The target was a DUF3316 domain-containing protein from Photobacterium, and the sequence used may represent just one domain of it. Its binding site consisted of a stretch of helix, the long loop that follows, and an arginine on a strand near the C-terminus.

Target sequence: MKKIFLATLIFLFSSSIFAQNIGNNSDRLGDKQLKTAVMQDKSAAVVAGNNIRDNLDTLNSLELSKKLNIWRNTYNSTKLKNTSMTIDELYAQNGTVSYQAIVNVRYQYTVRESNK

Starting design, an 89-residue minibinder: SLAALIELLREFAKNAHDPKLLEYYKERALRKFDEVIREGVSEEVRQRARDFRERVREIAEDIRDPKERGMEMHYFLEIAIYNLEQYLQ

This is the structural model for those sequences.
Amino acid sequence: MKKIFLATLIFLFSSSIFAQNIGNNSDRLGDKQLKTAVMQDKSAAVVAGNNIRDNLDTLNSLELSKKLNIWRNTYNSTKLKNTSMTIDELYAQNGTVSYQAIVNVRYQYTVRESNK
Amino acid sequence: SLAALIELLREFAKNAHDPKLLEYYKERALRKFDEVIREGVSEEVRQRARDFRERVREIAEDIRDPKERGMEMHYFLEIAIYNLEQYLQ
Repeated sequence: MKKIFLATLIFLFSSSIFAQNIGNNSDRLGDKQLKTAVMQDKSAAVVAGNNIRDNLDTLNSLELSKKLNIWRNTYNSTKLKNTSMTIDELYAQNGTVSYQAIVNVRYQYTVRESNK
Repeated sequence: SLAALIELLREFAKNAHDPKLLEYYKERALRKFDEVIREGVSEEVRQRARDFRERVREIAEDIRDPKERGMEMHYFLEIAIYNLEQYLQ
């Protein structure tokens, strides 16, 4: 009696695999440059560049994805890793010098890997 | 036809939670993407439409759970609409 009952439970166990088709997720790292307007005043370029960095720190994952044009990401997976900034000096043919801040944005997001 | 695609994607985003409406809007969106791919004003617009068309198809085909599929589709469509709108300006 007990051995027959045990054999029946084994068959039920083999047929209950819950999810054979589990998607894989992988992390991706990315870089993007955001540039200020070209400005005559270096201090204005520095301020504008730092305003970009401060704005990025206020964005939620969807807003960050829109800003950085990230569209392969899974729901709410995009996050800011860090930023850095440089100031470019631009020399025109007429001898004027202008400035542009370059914000380098490092970010992370997750993608769903296809089983296909 | 880019403006028409964007409006269709807005309607799609509003309805992606319903599995029947997701399938209905997916079919219409893929056809409208094909119009933009064929007739778009610039190669950049055509290539973006191709990329976004493929992403719509991937989400619809690779995610079997209707709730997860709807959330992922809605999230993607918000990004795609924002991106495509930049080309109207």

All structures and changes in binding described here were computed, and none was confirmed by measurement.

The starting binder engaged the target mainly through helices 3 and 4. Binder Asp51, Phe52, Arg55, Phe76 and Ile79 gathered around target Trp71, while binder Tyr75 reached between the target's helix and loop. The target has its own Tyr75, which lay against that binder tyrosine. Acidic binder residues paired with target Lys66, Arg72 and Arg112. Each variant was made from the best design so far, called the incumbent.

Variant 1, E68F: predicted binding held steady versus the incumbent. Glu68, on binder helix 4, had formed a salt bridge with target Arg112. Phenylalanine found no lasting partner, and binder Ile63 also lost touch with that arginine, which suggested that these contacts contributed little. The edit was not kept.

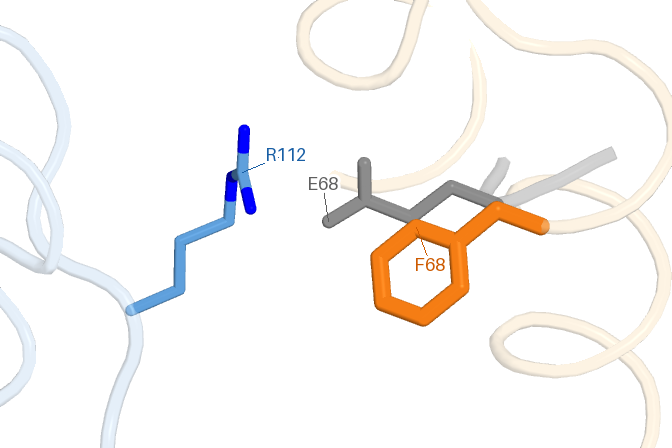
E68F near target Arg112, with the old side chain in gray, the new one in orange and the target in blue. The close-ups each come from a single predicted structure, whose polar contacts are dashed; the description keeps to bonds found in a majority of the models.

What E58L+Y75A+F76V+E78K produced was far weaker predicted binding, and the incumbent stayed. Binder Tyr75, on helix 4, had hydrogen-bonded to target Ser61, Ser65 and Asn73, which an alanine side chain cannot do. The other edits shrank a neighbor of target Trp71 and removed the acidic partners of target Arg72 and Lys66. The variant could not be placed reliably on the target, and the loss could not be assigned to any one edit.

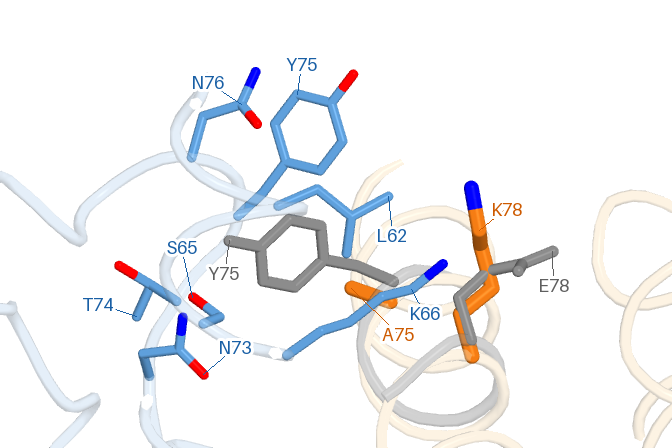
Y75A and E78K, laid onto the earlier design's pose, near target Leu62, Ser65, Lys66 and Asn73.

D51P+E61L+Y75A+E78M yielded a binder predicted to grip the target far less firmly than the incumbent, and it was discarded. Binder Tyr75 again lost its ring, and methionine lacked the charge to pair with target Lys66. Proline replaced a neighbor of target Trp71 and may have distorted helix 3, while binder Glu61 had made no lasting contact. With no trustworthy bound structure, these possible causes remained entangled.

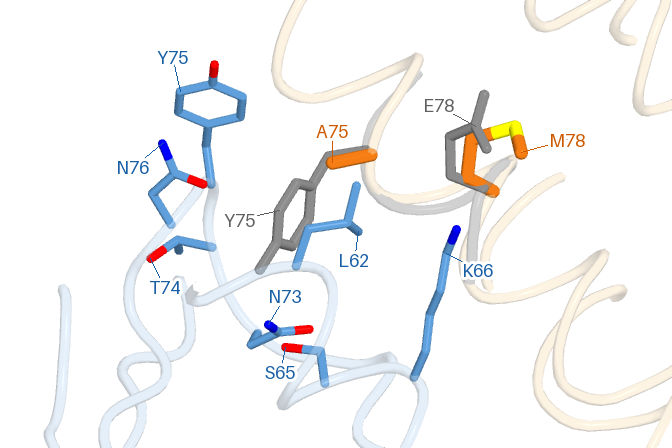
Y75A and E78M, laid onto the earlier design's pose, near target Leu62, Ser65, Lys66 and Asn73.

With the incumbent as the baseline, E58Y+I63H+E68D+Y75R sharply lowered predicted affinity and was rejected. The first three edits altered residues facing target Arg72 and Arg112. The last exchanged a flat aromatic ring, which had rested against target Leu62, Tyr75 and Asn76, for a flexible, positive side chain. That plausibly suited an already basic site poorly, although the edit was not isolated and the new contacts were uncertain.

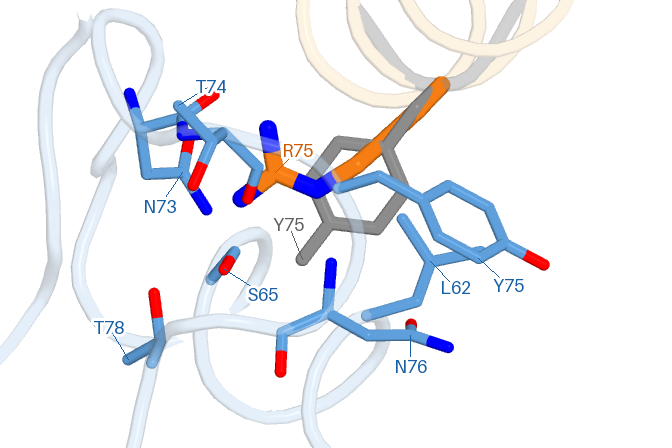
Y75R, laid onto the earlier design's pose, near target Leu62, Ser65, Asn73 and Tyr75.

Variant 5, E72F: predicted binding deteriorated versus the incumbent, which was retained. Glu72, on binder helix 4, had lain against target Thr74 and Tyr75 and hydrogen-bonded to the latter's backbone. No dependable arrangement emerged for the variant. Exposed loop backbone generally favors a polar partner, so the likely problem was a ring unable to supply that bond.

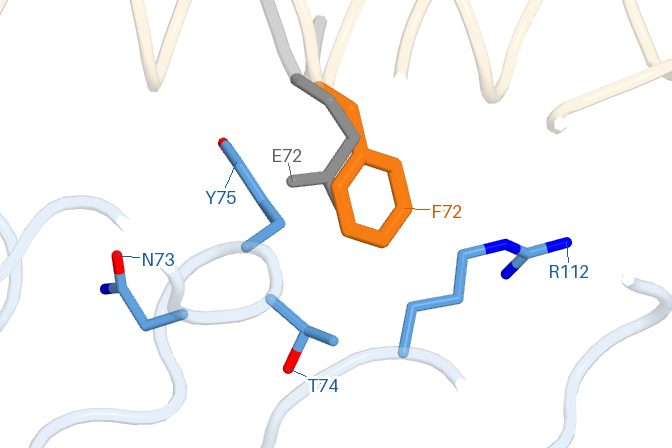
E72F near target Asn73, Thr74, Tyr75 and Arg112.

What R64A produced was essentially unaltered predicted binding. Neither arginine nor alanine at this binder loop position made a persistent contact with the target. Binder Tyr75 picked up a contact with target Thr74 without evident benefit, and the edit was left behind.

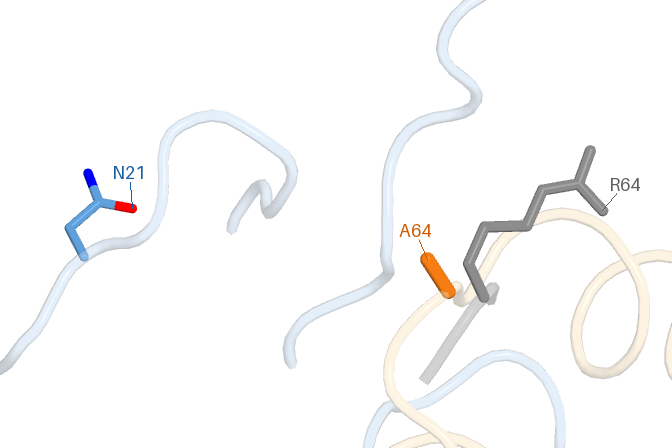
R64A with target Asn21.

R31E yielded a binder expected to grip the target more firmly, and it became the incumbent. Position 31, on binder helix 2, engaged the target neither before nor after the edit. Binder Tyr75 gained a contact with target Thr74, but the neutral R64A had done the same, so the contacts did not explain the gain. One possibility was that a more negative binder better complemented the basic site.

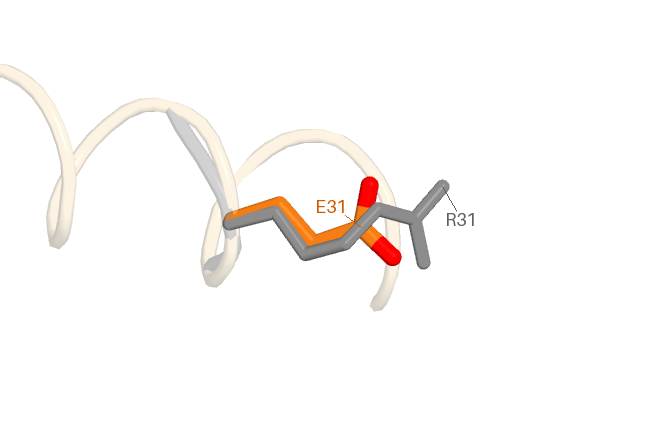
R31E, with the old binder laid onto the new pose and no target residue close enough to draw.

Against this new baseline, R48V+E58H+E68L+F76D greatly lowered predicted affinity and was dropped. Binder Arg48 had only grazed target Asn69, binder Glu58 no longer held a steady contact, and the salt bridge from binder Glu68 had earlier seemed dispensable. Suspicion therefore fell on F76D, which put a charge where an aromatic ring had met target Trp71. This remained an inference, since the edits came together and gave no reliable complex.

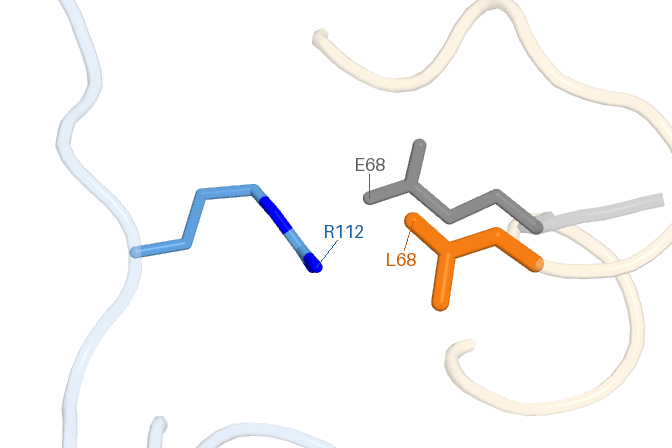
E68L near target Arg112.

Variant 9, A49L+K67E+M71R+E72N: predicted binding improved over the incumbent, and all four edits were carried forward. Binder positions 49 and 67 had no lasting target contact in either form. On binder helix 4, Arg71 lay against target Tyr75 as methionine had. Binder Asn72 gave up target Thr74 but kept the hydrogen bond to the backbone of target Tyr75, consistent with a need for polarity rather than charge. Binder Tyr75 also settled against target Ser61. No single edit could be credited.

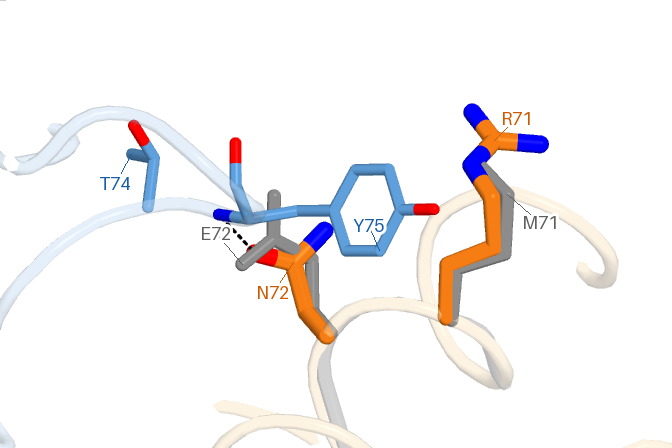
E72N and M71R near target Thr74 and Tyr75, with the old binder laid onto the new pose.

What I79T produced was much weaker predicted binding, so isoleucine stayed. From binder helix 4, Ile79 had touched target Leu62, Ser65, Ile70 and Trp71, whereas threonine reached only Trp71. Both side chains are beta-branched, but threonine is smaller and polar. It probably left the largely hydrophobic space between the target's helix and loop underfilled.

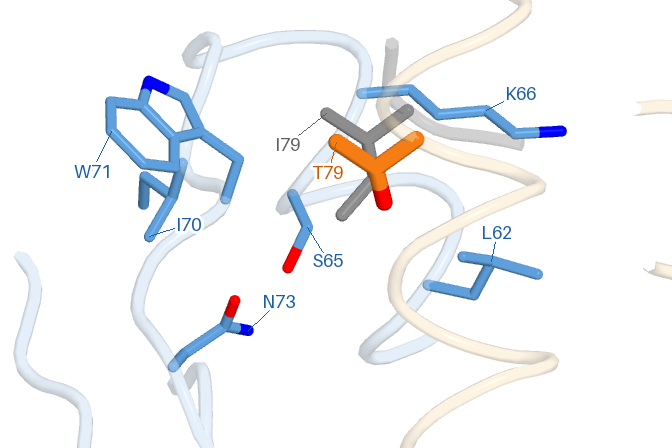
I79T among target Leu62, Ser65, Ile70 and Trp71.

E78D yielded a binder modelled as gripping far less firmly than the incumbent, and it was not adopted. Glu78, on binder helix 4, had rested on target Leu62 and formed a salt bridge with target Lys66. Aspartate kept the leucine contact but lost the bridge. Because the charge was unchanged, the result pointed to side-chain length: even one missing methylene group can matter.

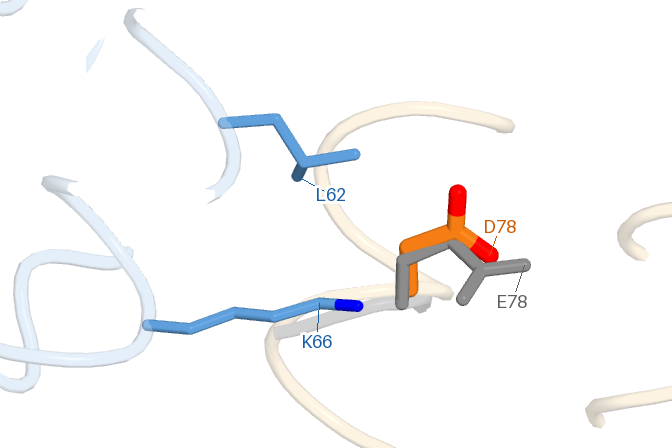
E78D near target Leu62 and Lys66.

Relative to the incumbent, F52M lowered computed affinity steeply and was set aside. Phe52, on binder helix 3, had pressed against target Trp71, and the methionine variant had no well-defined placement. Hydrophobicity alone was apparently insufficient. A rigid ring may have supported the tryptophan, or the binder's own fold, better than a flexible chain could.

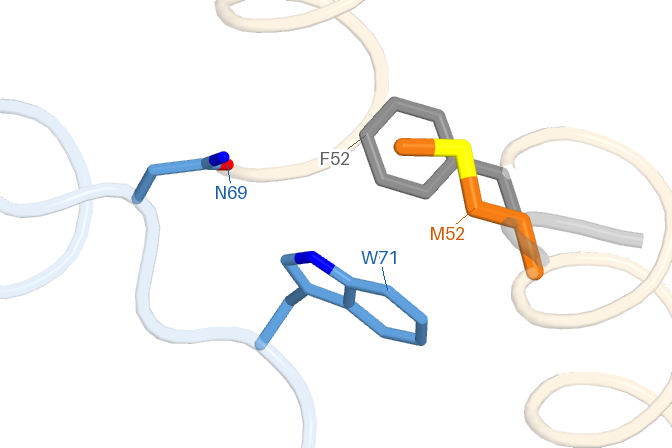
F52M near target Asn69 and Trp71.

Variant 13, I63W+Y75S+F76W+N83S: predicted binding deteriorated severely, and the incumbent stood. Serine at binder position 75 retained a hydroxyl but presumably could not reach target Ser61, Ser65 and Asn73. The tryptophans added bulk beside target Arg112 and Trp71, and N83S shortened the hydrogen-bonding partner of target Asn69. The new contacts could not be established, nor the blame divided.

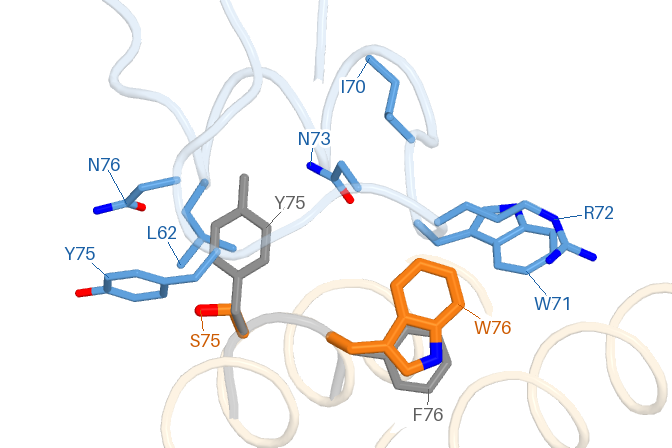
Y75S and F76W, laid onto the earlier design's pose, near target Leu62, Trp71, Asn73 and Tyr75.

What N83L produced was tighter predicted binding, making this variant the incumbent. Asn83, on binder helix 4, had hydrogen-bonded to target Asn69, and leucine nestled against that residue instead. An exposed hydrogen bond competes with water, so nonpolar contact may have been worth more, and leucine also favors helices. Meanwhile, binder Ile79 lost contact with target Ile70, and binder Glu78 lost its salt bridge to target Lys66. Loss of that bridge alone was therefore a doubtful explanation for the E78D result.

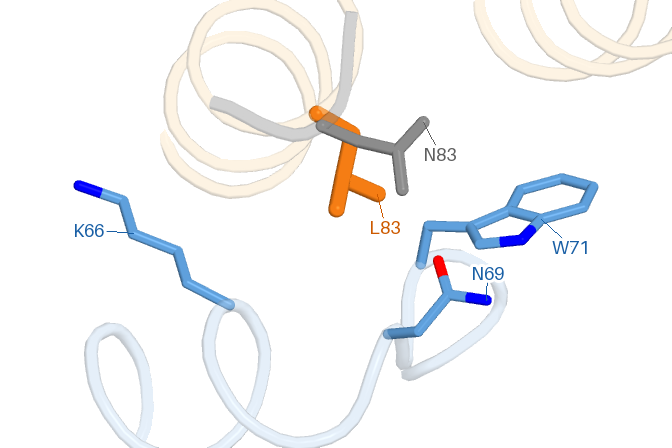
N83L near target Lys66, Asn69 and Trp71.

E23F yielded a binder predicted to grip about as firmly as the incumbent. Position 23 lay on binder helix 2, away from the interface, where neither glutamate nor the new aromatic ring had a target partner. The edit was not retained.

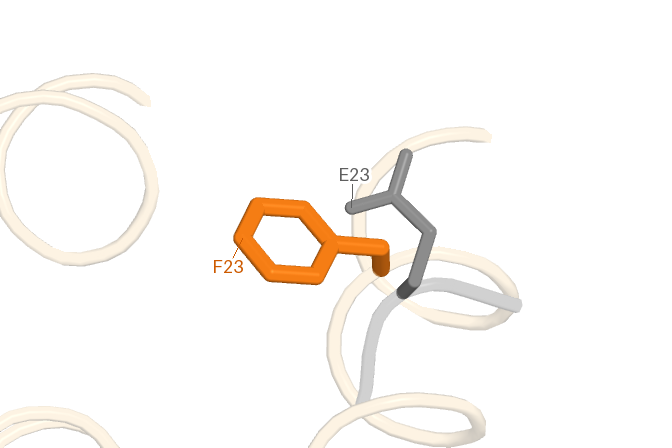
E23F, with no target residue close enough to draw.

With the incumbent as the reference, K14R kept predicted affinity near baseline and was passed over. It exchanged one positive side chain for another on binder helix 1, and neither engaged the target.

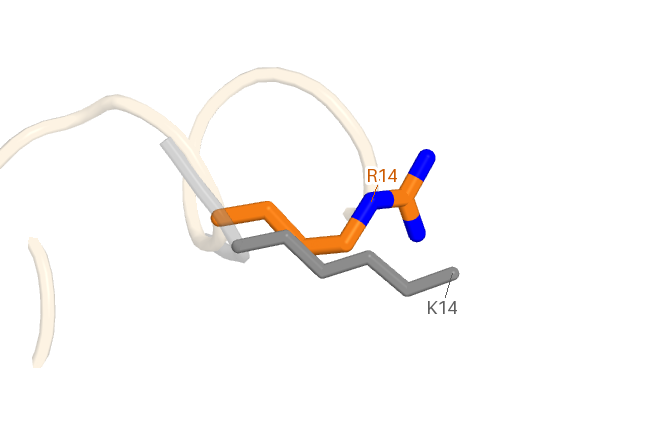
K14R, with no target residue within drawing range.

Variant 17, V45I: modelled binding held steady, and the incumbent remained. Although position 45 belonged to binder helix 3, neither valine nor isoleucine made a sustained target contact. The binder apparently accommodated the extra carbon.

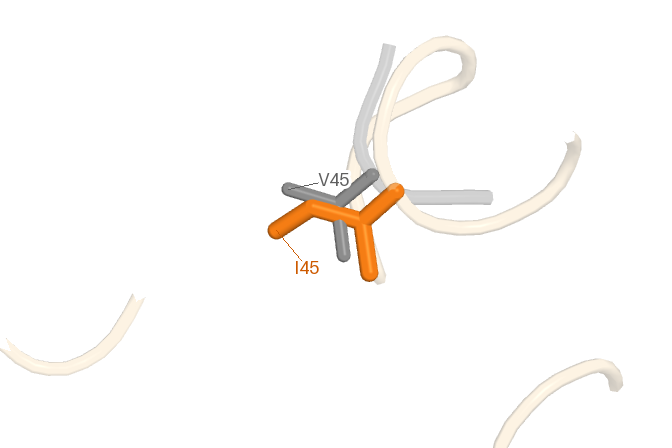
V45I, with no target residue near enough to show.

What D62E produced was practically unchanged predicted binding. Asp62, at the end of binder helix 3, had been linked to target Arg112 by a backbone hydrogen bond. Glutamate only brushed target Arg112, Ser114 and Asn115, while binder Arg48 gained a hydrogen bond to target Asn69. These changes may have been minor or may have cancelled out, and the edit was not kept.

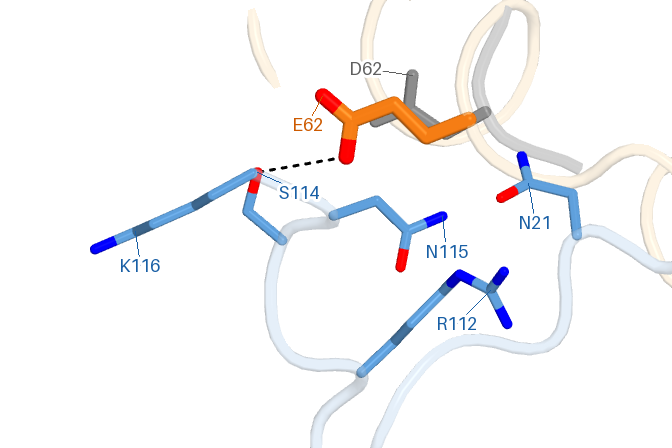
D62E near target Arg112, Ser114 and Asn115.

The best design overall was thus variant 14, which carried R31E+A49L+K67E+M71R+E72N+N83L. It was predicted to bind far better than the starting design, and its interface was modelled with confidence.

Final sequence: SLAALIELLREFAKNAHDPKLLEYYKERALEKFDEVIREGVSEEVRQRLRDFRERVREIAEDIRDPEERGRNMHYFLEIAIYLLEQYLQ

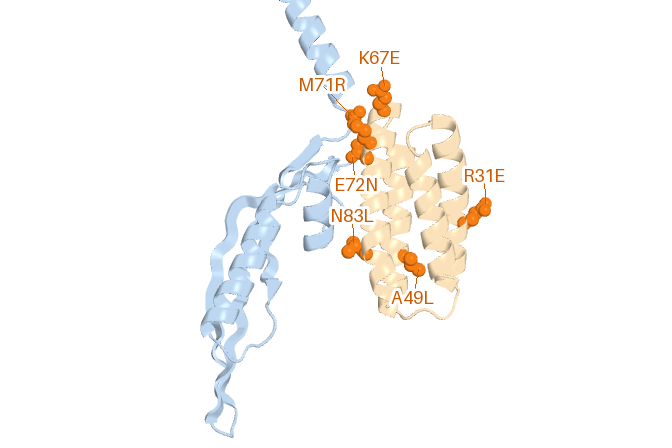
The whole final complex, with the target in pale blue, the binder in pale orange and the side chains that differ from the start as orange spheres.

Taken together, the predictions favored a binder that enclosed target Trp71 and filled the space beside target Leu62. Single edits gave the clearest support for an aromatic ring at binder position 52, a full-sized hydrophobic side chain at 79, and the length of glutamate at 78. Binder Tyr75, which linked the target's helix and loop, and binder Phe76, beside target Trp71, also appeared worth preserving, although they were only ever changed alongside other residues.

Around this core, the predictions favored a hydrogen-bonding side chain at binder position 72 for the backbone of target Tyr75, and leucine at binder position 83 against target Asn69. Glutamate was preferred to arginine at the distant binder position 31, whereas the contacts with target Arg112 tolerated change. The changes to avoid were shortening binder residue 78, making residue 79 smaller and polar, placing phenylalanine at 72, and giving up the ring at 52 or, less certainly, those at 75 and 76.